# Designing a minibinder against GreA

The target is the bacterial transcription elongation factor GreA.

Target sequence: MAEAITREGLAQLKAELEELEGPARRELAKRILAARELGDLSENAEYHAAKEDQAHLETKIARLTERLRSAEVVEPDATAGVVTFGATVDVLDVESGRTTTYTIVGPTEADLKTGKLSAESPVAQAIMGAAPGDEVKVSTPRGDRALRVEKLG

Starting binder: MEIIVKLEKYTLIGTYDENYPKLYFTDGYESLKVEIDGEFDDLLVWVALMQIKIMMEHEFPEMSKKKINKIIKEQYKIYDEAQ

In silico complex, binder last:
Amino acid sequence: MAEAITREGLAQLKAELEELEGPARRELAKRILAARELGDLSENAEYHAAKEDQAHLETKIARLTERLRSAEVVEPDATAGVVTFGATVDVLDVESGRTTTYTIVGPTEADLKTGKLSAESPVAQAIMGAAPGDEVKVSTPRGDRALRVEKLG
Amino acid sequence: MEIIVKLEKYTLIGTYDENYPKLYFTDGYESLKVEIDGEFDDLLVWVALMQIKIMMEHEFPEMSKKKINKIIKEQYKIYDEAQ
């Protein structure tokens, strides 16, 4: 199943995979070799730690490889006049009066510290297709919250 | 206050009682973290927990969505009761 990603997100995914498949794998291979030179492998704590790290590294490489295989770049439509994938949006929480700026990104690119909100999140899904001035509802454990799209772009 | 929830391979760590509240989700080797700077409100916490949920669904596809949802609900309950 294809998975939406921004162009920036695809570049970051490729760069991370290159780092893991090259330098990280080589460094771990060096750790394993060095540990083997100490002798009895069954009692060697560093050897067993390095092998565990290797298993986790290979699992992460496999996950990222599949993510890359299934990824599909979706470019933002800057002319749409409504919230679309890749858009940057000012969102007002009507109850609190707080405005938050989000950029709608793929589910694996999310980072709230930099304002990257997953397109799969309830807030992103609620505001998708909304125009500036539109109000939408998001269900939360404490009830529905009214959000208003204040600004695109 | 630091709240630590251990999962099979993963740990969610929350700090709710300081000026710099933080939420981390980690397997001991890498972290899937959501940082919230400044004051929490309940919407922002819930948005952060939904981001963690989505990350868990994509990073750990072998874990059932029902189990993930249960973990997320429990985390929100812990936050809500700490208010």

Every structure and ranking below is a computed prediction, not a measurement.

## Asp42→Glu and Tyr76→Pro

What happens when both binder helices change at once? The variant ranks lower than the start. Glu42 keeps the salt bridge to the target's Arg145 but not to Arg142. Pro76 gives up tyrosine's contacts with the target's Pro141 and Arg142, and may also disturb its helix.

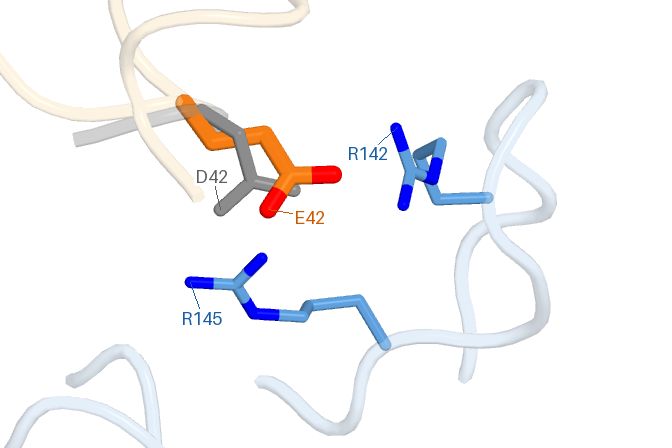
Asp42→Glu beside the target's Arg142 and Arg145, with the old side chain gray, the new one orange and target residues blue. These views use one predicted model apiece and draw its polar contacts as dashes; the text counts only contacts that most of the models share.

## Tyr29→Asp and Tyr76→Gln

How much do these tyrosines matter? The ranking hardly moves. Loop residue 29 loses its hydrogen bonds to the target's Glu52 and Asp53 and only grazes His56, while Gln76 still rests against the target's Pro141. A new salt bridge from binder Asp37 to target Lys113 may compensate.

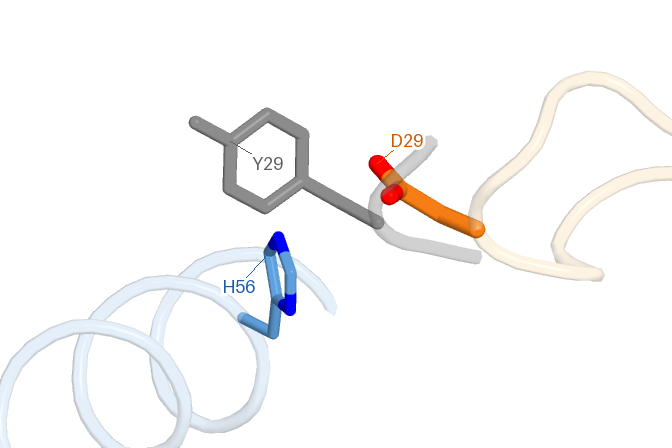
Tyr29→Asp near the target's His56, with the old binder laid onto the new pose.

## Asp37→Ser and Ile54→Gln

What do two neutral, polar side chains bring? This variant ranks lower. Strand position 37 only brushes the target's Lys113 either way. In the first helix, Gln54 hydrogen-bonds to the target's Ser118 and Glu120 but loses isoleucine's packing on Pro107 and Ser121, possibly a poor trade.

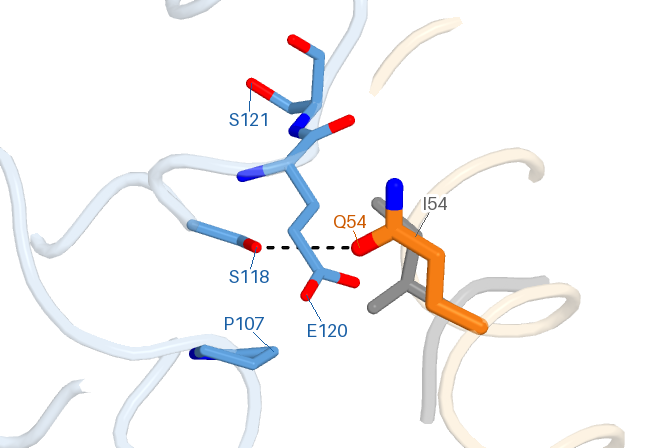
Ile54→Gln among the target's Pro107, Ser118, Glu120 and Ser121.

## Asp42→Gln and Ala48→Ser

What follows from these replacements in the first helix? They rank lower. Uncharged Gln42 still touches the target's Arg142 but cannot form salt bridges with it or Arg145. That is the likelier cost, since position 48 remains marginal to the target's Leu112.

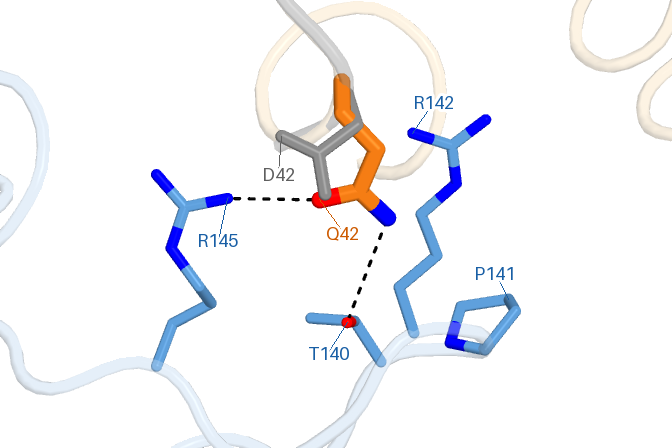
Asp42→Gln near the target's Thr140, Pro141, Arg142 and Arg145.

## Phe40→Tyr and Val45→Ile

What does adding a hydroxyl and a methyl do? The variant ranks higher and becomes the best design so far. Tyr40, in a loop, just reaches the target's Arg98, and helical Ile45, like valine, makes no lasting target contact. The contacts do not explain the gain.

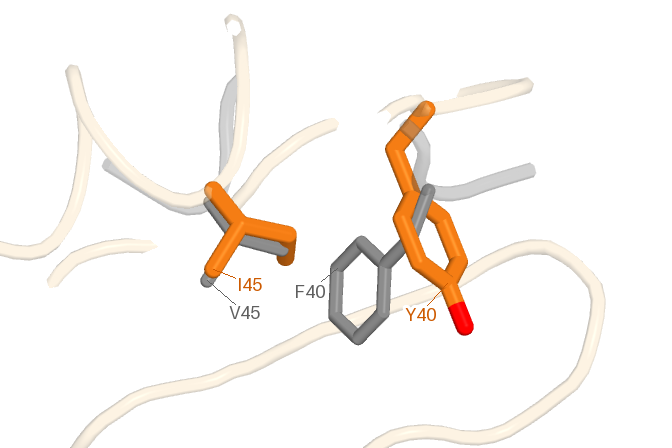
Phe40→Tyr and Val45→Ile, with no target residue close enough to draw.

## Glu30→Asp

Does the length of this loop acid matter? The ranking stays about level, and Glu30 is retained. Aspartate still lies against the target's Lys60, and its salt bridge moves there from Arg63. Either basic partner seems to serve.

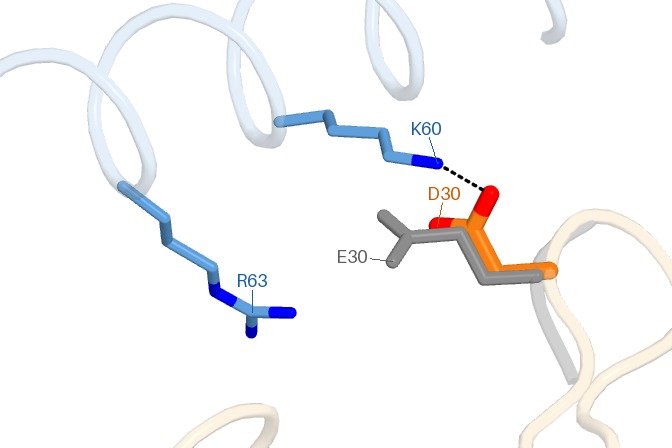
Glu30→Asp beside the target's Lys60 and Arg63.

## Tyr29→Ser and Met50→Trp

What if one side chain shrinks and another grows? The pair ranks far lower. Ser29 leaves the target's Glu52, Asp53 and His56, while helical Trp50 adds the target's Ser121 to methionine's contact with Pro122. Losing Tyr29 was tolerated earlier, so tryptophan's bulk is a suspect, though neither replacement is tested alone.

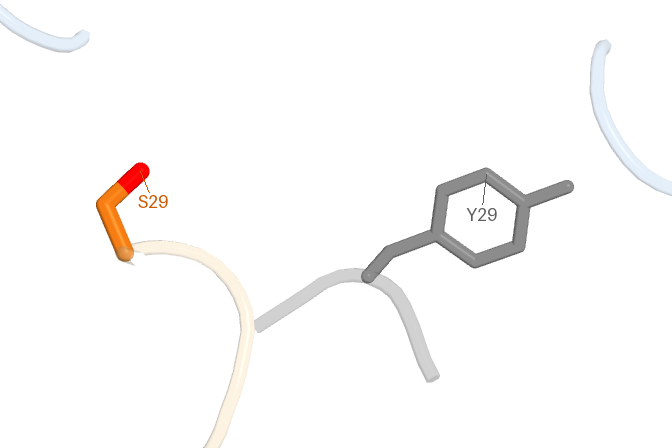
Tyr29→Ser, with the old binder laid onto the new pose and no target residue close enough to draw.

## Tyr40→Asp and Asp41→Gln

Can the loop's negative charge move over by one position? The result ranks far lower. Asp41 formed salt bridges with the target's Arg98 and Arg145, despite the nearby acidic Asp93, whereas Gln41 makes no lasting contact. Asp40 lies against the target's Ser96 and does not take over those bridges.

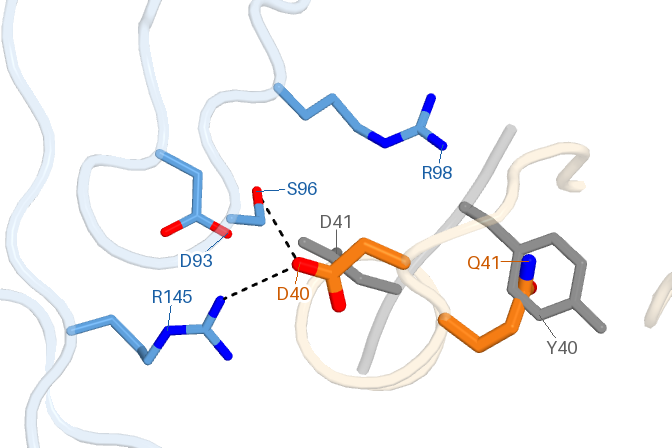
Tyr40→Asp and Asp41→Gln near the target's Asp93, Ser96, Arg98 and Arg145.

## Tyr29→Gln and Gln51→Tyr

How does exchanging these side chains fare? It ranks far lower. Gln29 loses steady contact with the target. In the first helix, Tyr51 lies against the target's Ala110, Asp111 and Leu112, giving up glutamine's hydrogen bonds to the backbone of Lys116 and Ser118. The ring probably cannot substitute for the amide.

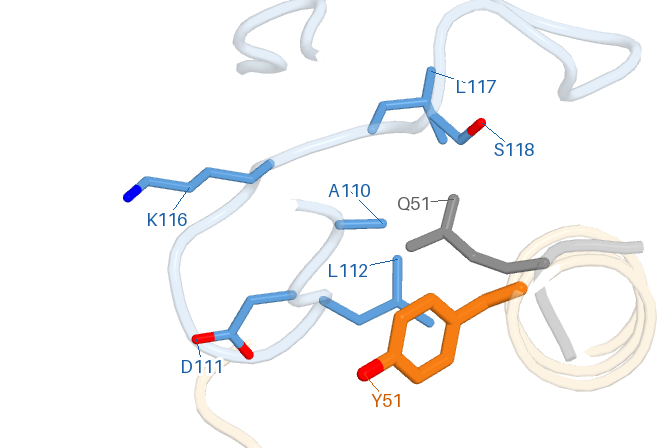
Gln51→Tyr near the target's Ala110, Asp111, Leu112, Lys116, Leu117 and Ser118.

## Asp41→Tyr and Gln83→Arg

What about a ring in the loop and an arginine at the binder's tail? This ranks far lower. Tyr41 only skims the target's Arg98, without aspartate's salt bridges, and Arg83 presses positive charge against the target's Arg142. Both plausibly clash with this region's preference for acids.

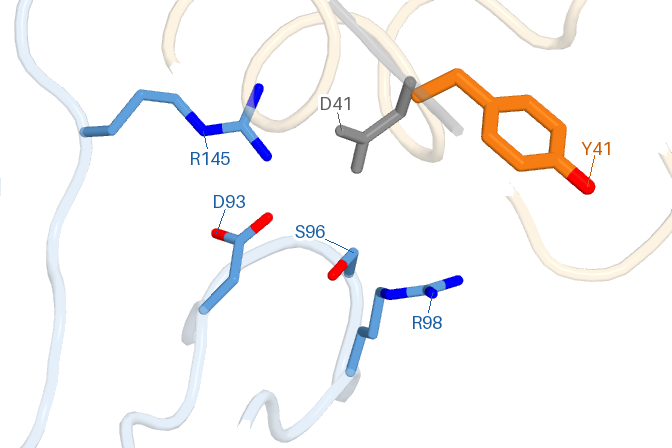
Asp41→Tyr near the target's Asp93, Ser96, Arg98 and Arg145.

## Trp46→Asp and Lys70→Glu

What comes of adding acids to both helices? The variant ranks higher and is now the best design so far. Trp46 lay against the target's Thr140 and Pro141, whereas Asp46 hydrogen-bonds to Thr140. Position 70 has no steady target contact either way. Extra negative charge may suit the target's arginines, but the credit cannot be divided.

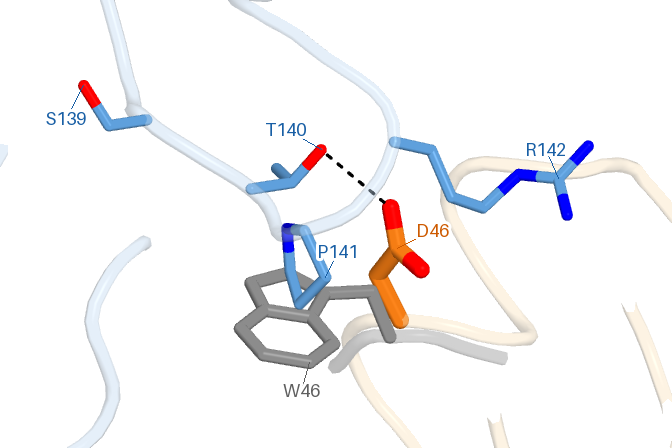
Trp46→Asp beside the target's Ser139, Thr140, Pro141 and Arg142.

## Tyr40→Trp

How does a larger ring do in this loop? It ranks far lower. Tryptophan, like tyrosine, only grazes the target's Arg98, so the contacts leave the drop unexplained. The binder's own loop may accommodate it poorly.

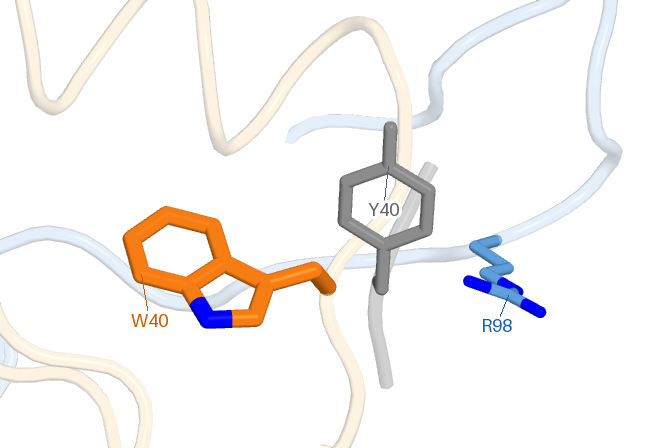
Tyr40→Trp near the target's Arg98.

## Pro21→Leu

What does replacing a proline in a binder strand do? The design ranks higher, becoming the best so far. Neither residue has steady target contact, but binder Gln51 regains hydrogen bonds to the target's Lys116 and Ser118 backbone, and binder Asp37 pairs with target Lys113. Leucine has the backbone NH that proline lacks, which may steady the strand.

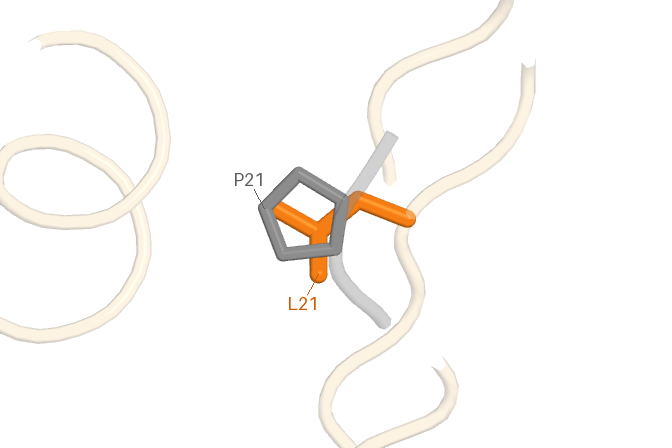
Pro21→Leu, with no target residue close enough to draw.

## Val47→Glu and Ile54→Glu

How do two more acids fare on the first helix? They rank far lower. Glu47 trades valine's packing on the target's Leu112 for hydrogen bonds to Ser121 and Val123. Glu54 hydrogen-bonds to the target's Ser118 but sits near the like-charged Glu120. Repulsion and lost nonpolar packing probably outweigh the new bonds.

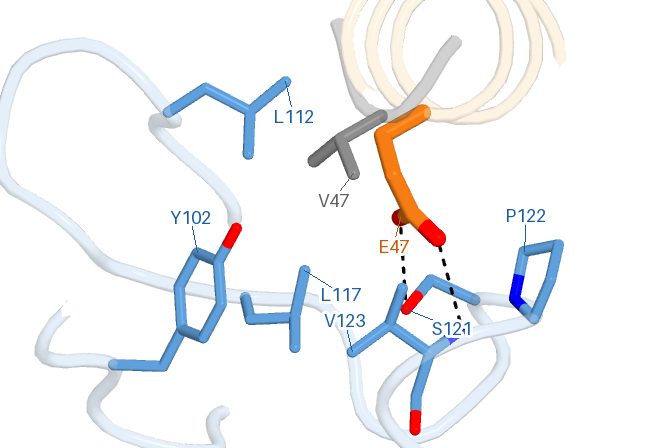
Val47→Glu near the target's Tyr102, Leu112, Leu117, Ser121, Pro122 and Val123.

## Glu30→Leu

Does this loop position need its charge? With leucine, the design ranks lower. It touches the target's Arg63 but loses the salt bridge and the contact with Lys60. Since aspartate was tolerated, charge seems to matter more than length.

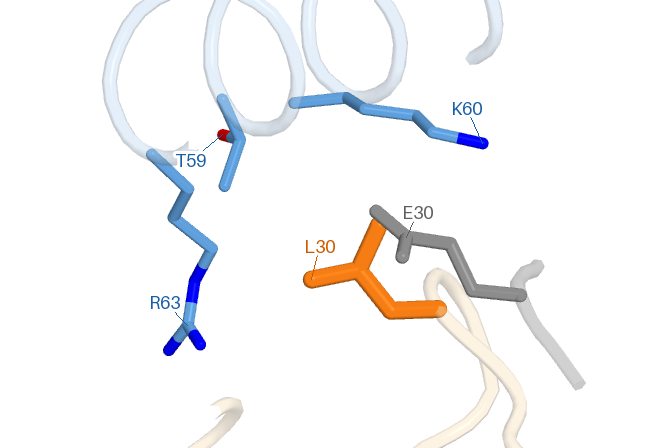
Glu30→Leu beside the target's Thr59, Lys60 and Arg63.

## Glu39→Asp and Glu59→Arg

What if one acid is shortened and another reversed in charge? The variant ranks lower. Loop residue Asp39 gains a salt bridge to the target's Arg98. Helical Arg59, however, loses the bridges to the target's Arg63 and Arg67 and sits near Arg67's like charge, probably the larger effect.

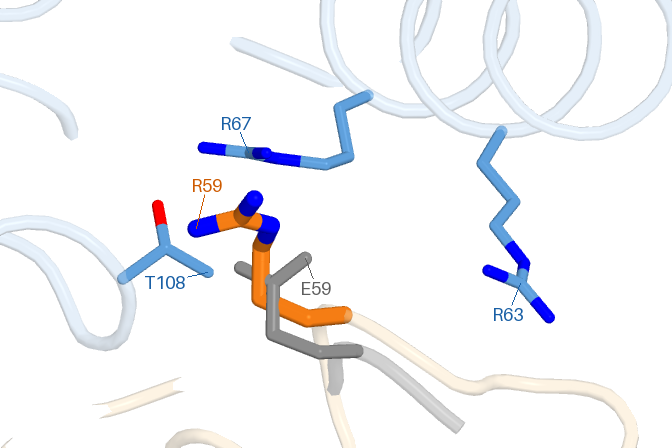
Glu59→Arg near the target's Arg63, Arg67 and Thr108.

## Gln51→Leu and Ile54→Ala

How do leucine and alanine serve on this helix face? Together they rank lower. Leu51 touches more of the target, including Leu117, but cannot hydrogen-bond to the Lys116 and Ser118 backbone. The smaller Ala54 keeps contact with the target's Ser121 and loses Glu120. Either loss could be responsible.

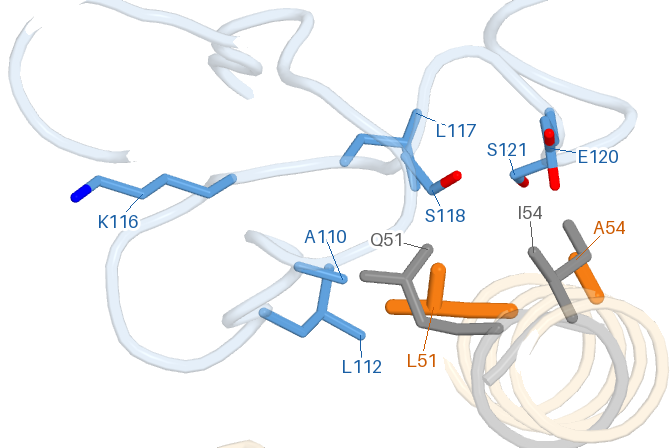
Gln51→Leu and Ile54→Ala near the target's Ala110, Leu112, Lys116, Leu117, Ser118, Glu120 and Ser121.

## The final design

The overall best carries Pro21→Leu, Phe40→Tyr, Val45→Ile, Trp46→Asp and Lys70→Glu. It ranks far higher than the start, and its interface is predicted with confidence.

Final binder: MEIIVKLEKYTLIGTYDENYLKLYFTDGYESLKVEIDGEYDDLLIDVALMQIKIMMEHEFPEMSKKKINEIIKEQYKIYDEAQ

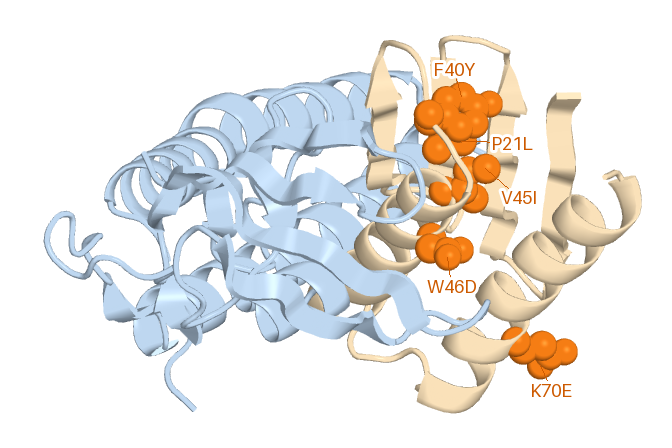
The final complex, with the target pale blue, the binder pale orange and side chains that differ from the start as orange spheres.

## What GreA wants from a binder

The predictions favor acids facing the target's basic patches. Binder Asp41 pairs with Arg98, while binder Asp42, Asp46 and Asp80 gather around Arg142. Binder Glu30 and Glu59 meet the target's Arg63, with Glu59 also reaching Arg67, and binder Glu35 and Asp37 meet its Lys113.

Between these patches, they favor medium-sized nonpolar side chains: binder Val47 on the target's Leu112, Met50 on its Pro122, and Ile54 on its Glu120 and Ser121. Binder Gln51 supplies an amide for the target's backbone. Most of these positions were changed only in pairs, so their individual roles are inferred.

The rankings argue against removing the acids at binder positions 30, 41, 42 and 59, placing positive charge by the target's arginines or more negative charge by its Glu120, and putting tryptophan at binder position 40. They also reward attention beyond the contact surface, where leucine at binder position 21 is favored over proline.